Biochemist: The target is an archaeal 3-oxoacid CoA-transferase: MNFSKTELMAIAAARMIAKSQAKTIFVGTGLPLLAATLAARLYMHEITLIYESGGISHAPRHLPISVADTRTYKGGFMTTTMDYVMSLASTGRIDLGLLGGAQIDPYGNLNTTVIGSWEKPSVRLPGSGGANEVGSLSNKVMIIMRQDKRKFVPKVDFITTPGWLQGGDSRKEAGLPTPSGPWMVVTQLGLYDFNGKNKRMRLIALMPGVSLDEVQANSSFEIEVASNVGAICDPTEEEIKILRDIDKYKILTGKEE

The starting nanobody, numbered sequentially along its chain, is: EVQLVESGGGLVQPGGSLRLSCAASGFPFSFFYMSWVRQAPGKGLEWIGRIRVKGSTNYNPSLESLVTISRDNSKNTLYLQMNSLRAEDTATYYCARDLGSSPSGIDGLDYWGQGTTVTVSS

Folding the sequences together gives this model.
């Protein structure tokens, strides 16, 4: 079975979305949306996607451009404002937020810009209305991003989306809602939780064919590794088939081979 | 609506054999890996093994010689065959839907059955 690294990441993320048991999921566009749609279609029957554009879909089967196809989902599509979505997030009504980023540090703090000369404060608090800020208030946060030494850094240039900050209780002490916070990171190399020492990210599984040496070589900080780490199972034929049906114009998975 | 219902437990003598069944409904069974897990009285969960969509299996190395996992996709049923049973095999046995997100063990299991109890005793 041939599959791309992007397809593998989407499938791995979809499996972890199912594991989260989330009923309400905040999602942007791109790979996170592909993963959430796959999870809804294959693994989960009754999930609600809340889009960063303000739309809400119950039990989606297709990417948003086909949301009018009522044969493929229950409930309805509705539109709302970011203020209402922020209210849902801040009161604990969003189970899982799907985010990406340009940089991540050992505690899951994200930088969504690549500018190294920006002199604004390094931490951005929720409540300003940005989509990443809404997602960061979800009960669990899953981060889906590519991994290399420029992205996995000991300290992000600035924190646009707070994770576990300095670890321990520092997120709580900064006044951010609990129990919200980073839960999972999915890269082309593996899966990470935040059950490491002092809330550090910890490698819990490898992508097929990936070695521990490759994981460490693609990080600018030492990756803590869980005991007995091994590879996830390969994509199934049905996972690949459904994923490619969802992304039939290959906007998200094409040209990577 | 995912439902997993184990059956076939009961009392069995040492050295005996037993086949457990797990009836699945509420999802397309033939698309998913499946696992068996057991829990002896007063002990933690012990992963037994997984069976993939096309029938290949991975087993806990400590149990590999004692068990065989099989499936019948036309009947939406998962099976666990156990042979040469011993007193220490007394446990509640669970079937679970397996996401394939963990190389082994229970971390990749999202839905569980209620379990069926096997007692190995003279």
């Amino acid at each position: 079975m041939n599959f791309s690294k992007t397809e593998l990441m989407a499938i791995a993320a979809a499996r972890m979305i199912a594991k989260s048991q989330a009923k309400t999921i905040f999602v942007g566009t791109g790979l996170p949306l592909l993963a959430a749609t796959l999870a809804a279609r294959l693994y989960m029957h009754e999930i609600t996607l809340i889009y960063e554009s303000g739309g809400i879909s119950h039990a989606p089967r297709h990417l948003p451009i086909s949301v009018a196809d009522t044969r493929t989902y229950k409930g309805g599509f509705m539109t709302t404002t970011m203020d209402y979505v922020m209210s849902l997030a801040s009161t604990g009504r969003i189970d899982l937020g799907l985010l990406g980023g340009a940089q991540i540090d050992p505690y899951g703090n994200l930088n969504t810009t690549v500018i190294g000369s920006w002199e604004k404060p390094s931490v951005r608090l929720p409540g300003s209305g940005g989509a990443n800020e809404v997602g960061s208030l979800s009960n669990k946060v899953m981060i889906i991003m590519r991994q290399d030494k420029r992205k996995f850094v000991p300290k992000v240039d600035f924190i646009t989306t707070p994770g576990w900050l300095q670890g321990g209780d520092s997120r709580k002490e900064a006044g951010l809602p609990t129990p919200s916070g980073p839960w999972m990171v999915v890269t082309q190399l593996g899966l990470y939780d935040f059950n490491g020492k002092n809330k550090r990210m910890r490698l819990i599984a490898l992508m097929p064919g990936v070695s521990l040496d490759e994981v460490q070589a693609n990080s600018s900080f030492e990756i803590e590794v869980a005991s007995n780490v091994g590879a996830i199972c390969d994509p199934t034929e049905e996972e690949i088939k459904i994923l490619r049906d969802i992304d039939k114009y290959k906007i998200l998975t094409g040209k990577e081979e | 609506e995912v439902q997993l219902v184990e059956s076939g437990g009961g009392l069995v003598q040492p050295g005996g054999s037993l086949r457990l069944s797990c009836a699945a409904s509420g999802f397309p069974f033939s698309f998913f890996y499946m696992s068996w897990v057991r829990q002896a009285p007063g002990k933690g969960l012990e992963w037994i093994g997984r069976i993939r969509v096309k029938g290949s299996t991975n087993y806990n190395p400590s149990l590999e010689s004692l068990v065989t996992i099989s499936r019948d996709n036309s009947k939406n049923t998962l099976y666990l065959q156990m042979n040469s049973l011993r007193a220490e095999d007394t446990a509640t046995y669970y079937c679970a839907r397996d996401l394939g997100s963990s190389p082994s063990g229970i971390d990749g299991l999202d839905y569980w059955g209620q379990g069926t109890t096997v007692t190995v005793s003279s």

Structural biologist: Every structure and outcome we discuss is computed by a model, and none is measured.

Biochemist: The binder's Phe32, in CDR1, rests against target Leu42 and Tyr43. With isoleucine in its place, should we expect improvement?

Structural biologist: Yes, improvement is expected, and this becomes the current lead. Ile32 keeps the Tyr43 contact, while binder Pro28 now meets target Leu42. The smaller hydrophobic side chain may let the loop settle against this helix.

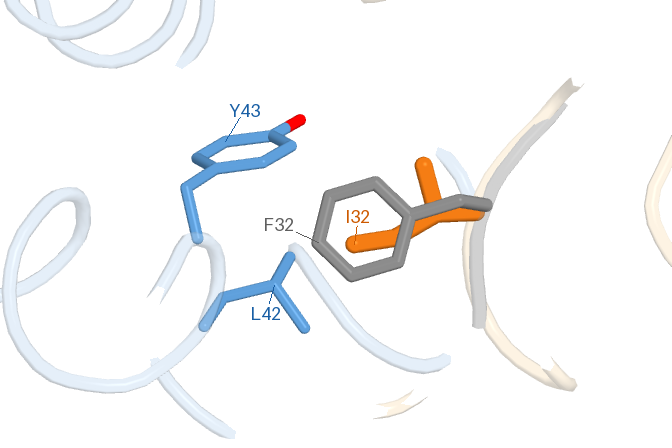
Isoleucine (orange) in place of binder Phe32 (gray), with target Leu42 and Tyr43 (blue). Throughout, dashed lines are the polar contacts of just the one model drawn; the text counts only contacts that most of the models share.

Biochemist: In CDR3, the backbone of Asp110 hydrogen-bonds to target Gln21. With tyrosine in its place, does binding go down?

Structural biologist: Yes, predicted binding falls sharply. No reliable pose emerges, so I can only suggest that the bulky ring or lost charge disturbs the loop's base.

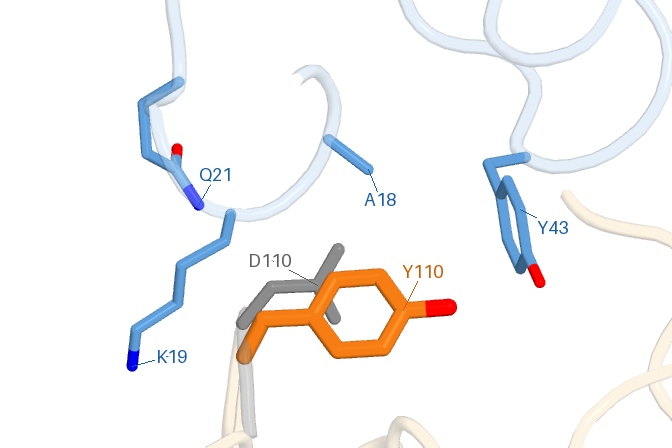
Tyrosine in place of Asp110, overlaid on the earlier pose, with target Ala18, Lys19, Gln21 and Tyr43.

Biochemist: Its neighbour Tyr111 only grazes target Gln21. Any benefit from proline in its place?

Structural biologist: None. It is a major predicted liability, leaving the binder's placement uncertain. Proline restricts the backbone and removes an aromatic ring, either of which could alter CDR3's shape.

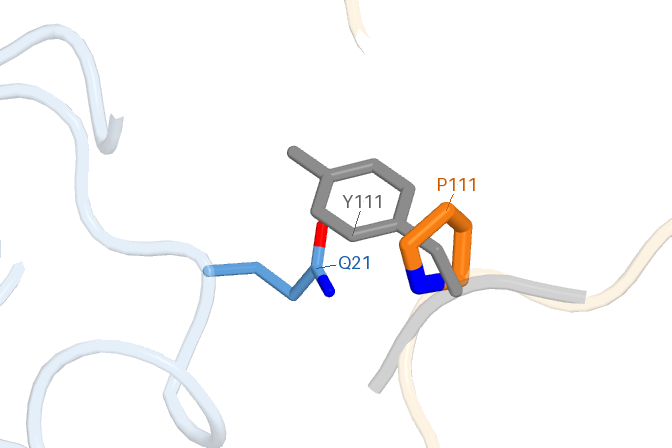
Proline in place of Tyr111, overlaid on the earlier pose, with target Gln21.

Biochemist: Ser101 in CDR3 lies against target Arg15. Suppose I say leucine in its place would impair recognition. True?

Structural biologist: Not true; predicted recognition improves greatly, and the change joins the current lead. Leu101 contacts target Arg15, Met16 and Lys19, probably covering the methionine and the hydrocarbon stems of the charged residues. Binder Phe31 gains contact with target Leu42, though binder Pro103 leaves target Ala231 and binder Leu109 loses its backbone hydrogen bond to Lys19.

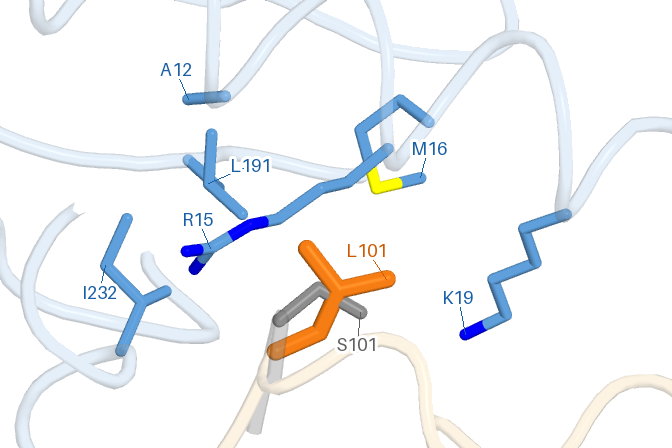
Leucine in place of Ser101, with target Ala12, Arg15, Met16, Lys19, Leu191 and Ile232.

Biochemist: Asp107, also in CDR3, makes a backbone hydrogen bond to target Lys19. Is a variant with lysine in its place stronger than the current lead?

Structural biologist: No, it is predicted to be much weaker. Lys107 bonds instead to the backbone of target Ile204, and the pose shifts. Binder Arg50 loses target Cys233, and binder Leu101 loses Lys19. Reversing the charge near that positive residue may drive the shift.

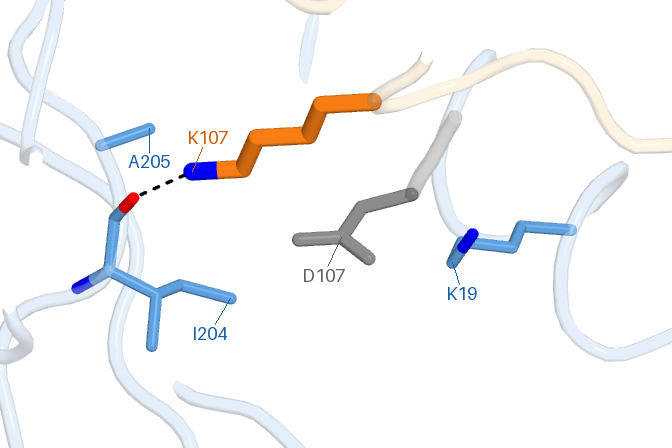
Lysine in place of Asp107, with target Lys19, Ile204 and Ala205.

Biochemist: Pro28 in CDR1 now sits against target Leu42 and Met44. How does threonine in its place change affinity?

Structural biologist: It probably raises it, according to the prediction, and the current lead takes this change. Thr28 makes no lasting target contact, so contacts don't explain the gain. Perhaps the loop benefits from a freer backbone.

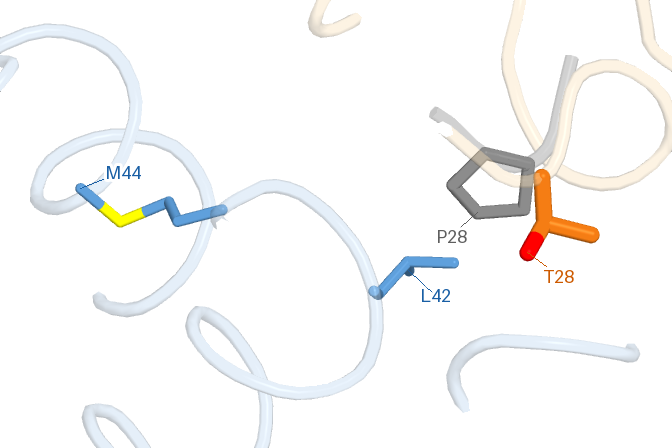
Threonine in place of Pro28, with target Leu42 and Met44.

Biochemist: Arg97 in CDR3 leans on target Tyr43 and hydrogen-bonds to its backbone. Should we expect improvement from asparagine in place of Arg97?

Structural biologist: No, expect a steep decline, with no dependable pose. Asparagine can donate hydrogen bonds, but is probably too short to reach that backbone.

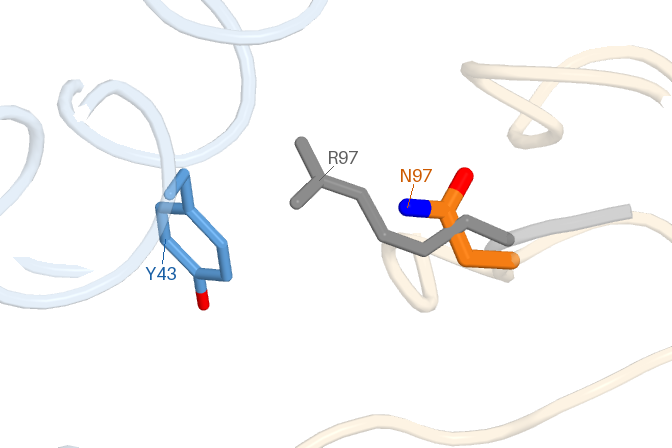
Asparagine in place of Arg97, with target Tyr43.

Biochemist: This step puts tyrosine in place of Val53, a CDR2 residue that just brushes target Glu238. Does binding go down?

Structural biologist: Yes, modelled binding goes down. Tyr53 meets target Thr236 and hydrogen-bonds to the backbone of target Glu237, but binder Phe31 loses target Leu42. Accommodating the ring may cost more in CDR1 than it gains locally.

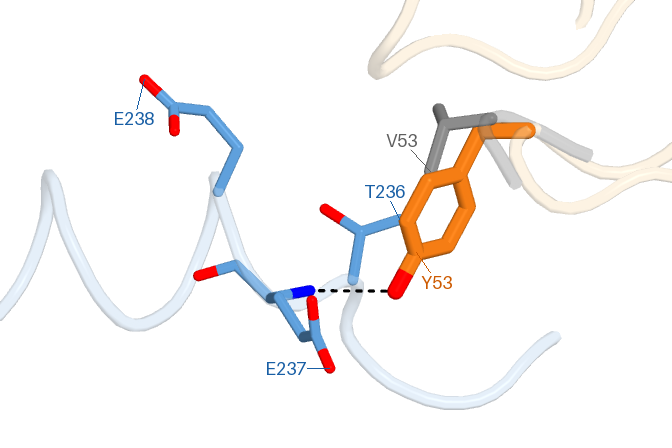
Tyrosine in place of Val53, with target Thr236, Glu237 and Glu238.

Biochemist: Any benefit from leucine in place of that same Val53, beside target Glu238?

Structural biologist: Neither benefit nor harm is predicted, so valine stays. Leu53 also reaches target Thr236, which suggests that this extra contact is worth little.

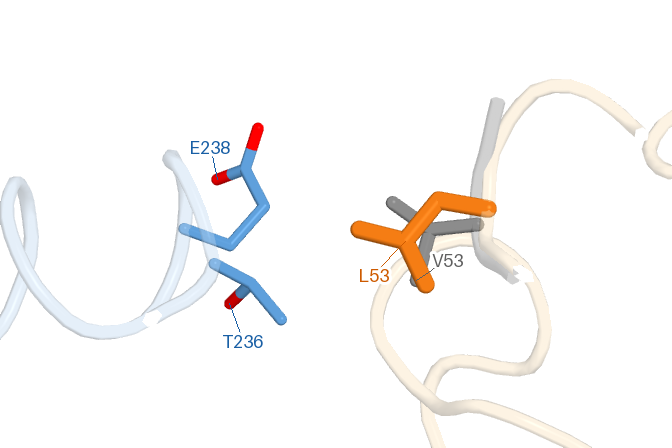
Leucine in place of Val53, with target Thr236 and Glu238.

Biochemist: The backbone of Gly26 in CDR1 hydrogen-bonds to target His45. Leucine in place of Gly26 would impair recognition: true?

Structural biologist: Not true; computed recognition holds about steady, and the current lead keeps glycine. Leu26 has no persistent target contact, so the hydrogen bond appears dispensable.

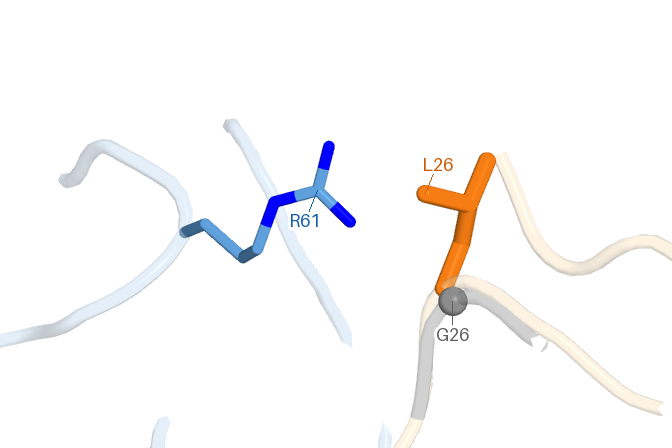
Leucine in place of Gly26, with target Arg61.

Biochemist: Arg50 in CDR2 rests on target Cys233. Does tyrosine in its place make a stronger binder than the current lead?

Structural biologist: No, a weaker one is predicted. Tyr50 hardly reaches Cys233. A rigid ring probably cannot follow the surface as arginine's flexible chain does.

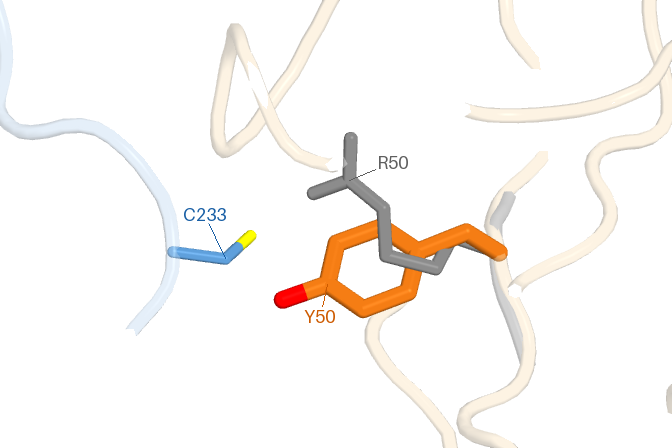
Tyrosine in place of Arg50, with target Cys233.

Biochemist: Back to binder Gly26 and its backbone bond to target His45. How does aspartate in place of the glycine change affinity?

Structural biologist: Expected affinity is about unchanged, and glycine again stays. Like leucine, Asp26 forms no stable contact, suggesting a peripheral position that tolerates quite different chemistry.

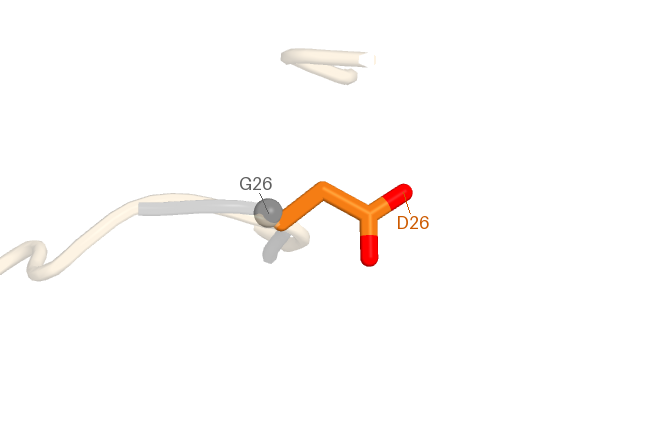
Aspartate in place of Gly26, with no target residue near enough to draw.

Biochemist: Binder Leu101 lies across target Arg15, Met16 and Lys19. If arginine takes its place, should we expect improvement?

Structural biologist: No, expect a large decline. There is no trustworthy pose to inspect, but a positive charge between Arg15 and Lys19 would plausibly be repelled, while giving up leucine's hydrophobic fit.

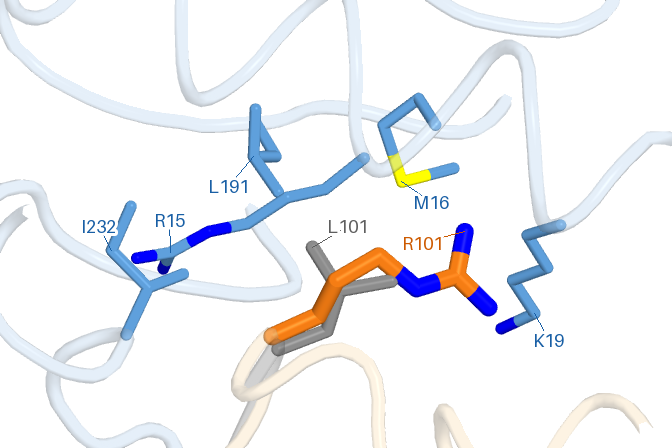
Arginine in place of Leu101, overlaid on the earlier pose, with target Arg15, Met16, Lys19, Leu191 and Ile232.

Biochemist: Binder Arg97 has that packing and hydrogen bond with target Tyr43. With methionine in place of Arg97, does binding drop?

Structural biologist: Yes, predicted binding drops heavily, and the pose is unresolved. Methionine is long and flexible, but its side chain cannot donate a hydrogen bond. Together with asparagine, it suggests that this position needs both reach and a donor, perhaps also the charge.

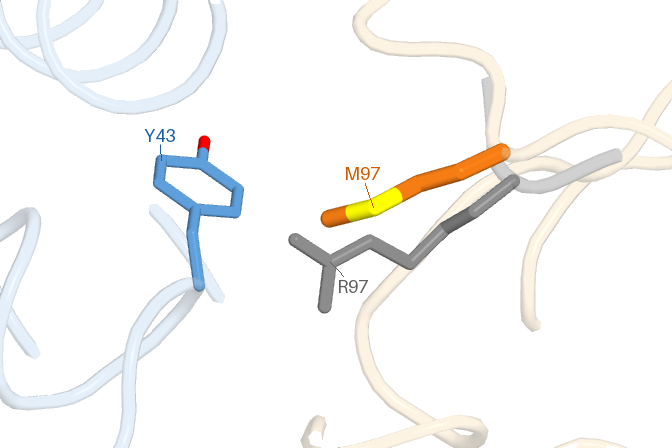
Methionine in place of Arg97, with target Tyr43.

Biochemist: Leu99 in CDR3 nestles among target Ala18, Lys19 and Tyr43, its backbone hydrogen-bonded to target Arg15. Any benefit from glutamine in its place?

Structural biologist: None. It is a severe predicted liability, and no convincing pose forms. A polar amide probably suits this largely nonpolar niche poorly, despite its similar size.

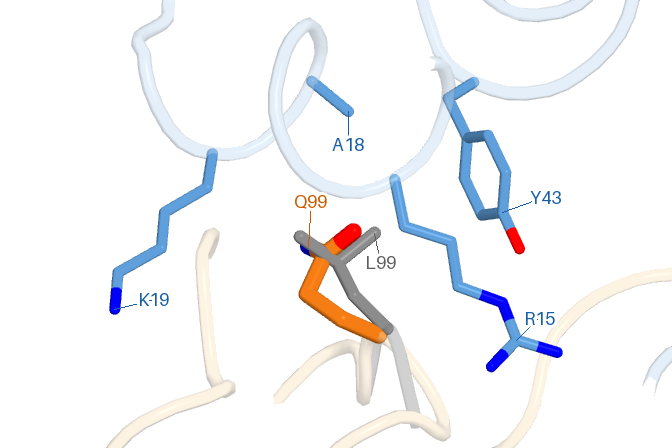
Glutamine in place of Leu99, overlaid on the earlier pose, with target Arg15, Ala18, Lys19 and Tyr43.

Biochemist: Phe27 in CDR1 skims target His45. Histidine in place of Phe27 would impair recognition: true?

Structural biologist: True, modelled recognition is impaired. His27 makes only glancing contact with target Arg41, Leu42 and His45. Binder Tyr33 gains a hydrogen bond to the backbone of target Asp234, while binder Gly26 loses its bond to His45. That bond seems dispensable, so a likelier cause is that phenylalanine helps support CDR1's shape.

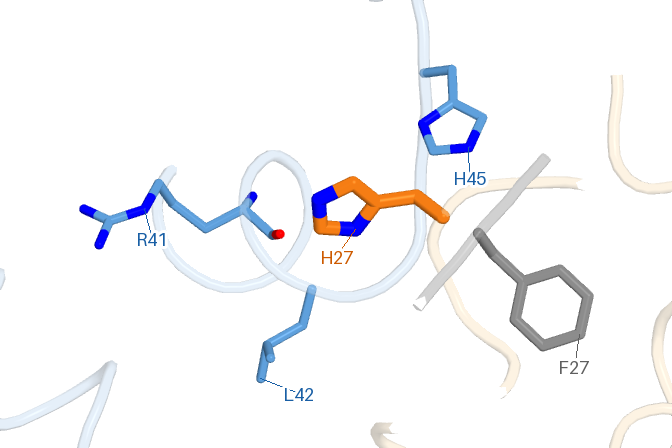
Histidine in place of Phe27, with target Arg41, Leu42 and His45.

Biochemist: Which design comes out best overall?

Structural biologist: The one with threonine in place of Pro28, isoleucine in place of Phe32 and leucine in place of Ser101. It is predicted to bind far better than the start, with a confidently modelled interface: EVQLVESGGGLVQPGGSLRLSCAASGFTFSFIYMSWVRQAPGKGLEWIGRIRVKGSTNYNPSLESLVTISRDNSKNTLYLQMNSLRAEDTATYYCARDLGLSPSGIDGLDYWGQGTTVTVSS

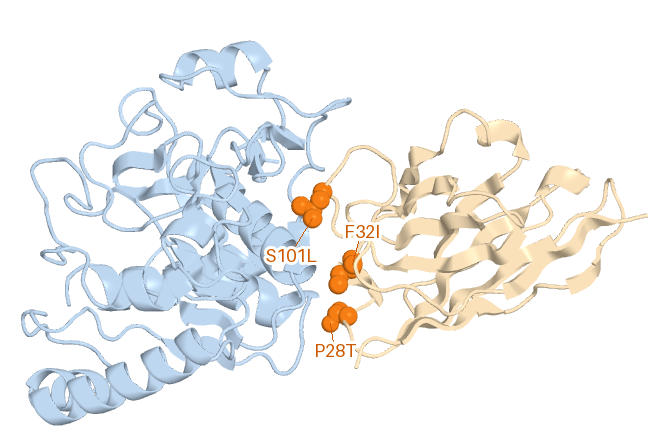
The whole final complex, with the target pale blue, the binder pale orange and the changed side chains as orange spheres.

Biochemist: What does this target want from a binder?

Structural biologist: The predictions favor aliphatic side chains against its helices: binder Leu99 among target Ala18, Lys19 and Tyr43, binder Leu101 across target Arg15, Met16 and Lys19, and binder Ile32 on target Leu42 and Tyr43. They also favor arginine at binder position 97, reaching the backbone of target Tyr43, and at 50, against target Cys233.

The modelled interface also includes backbone hydrogen bonds from binder Gly100, packing by binder Phe31 and Tyr33, and a salt bridge from binder Lys54 to target Glu237, though no step tests these. Elsewhere in the binder, the predictions favor Thr28 and keeping Phe27, Asp107, Asp110 and Tyr111, possibly in part for loop shape. Position 26 is tolerant, and 53 accepts valine or leucine. They disfavor positive charge at 101 or 107, near target Lys19, as well as a polar amide at 99, proline at 111, and tyrosine at 50, 53 or 110.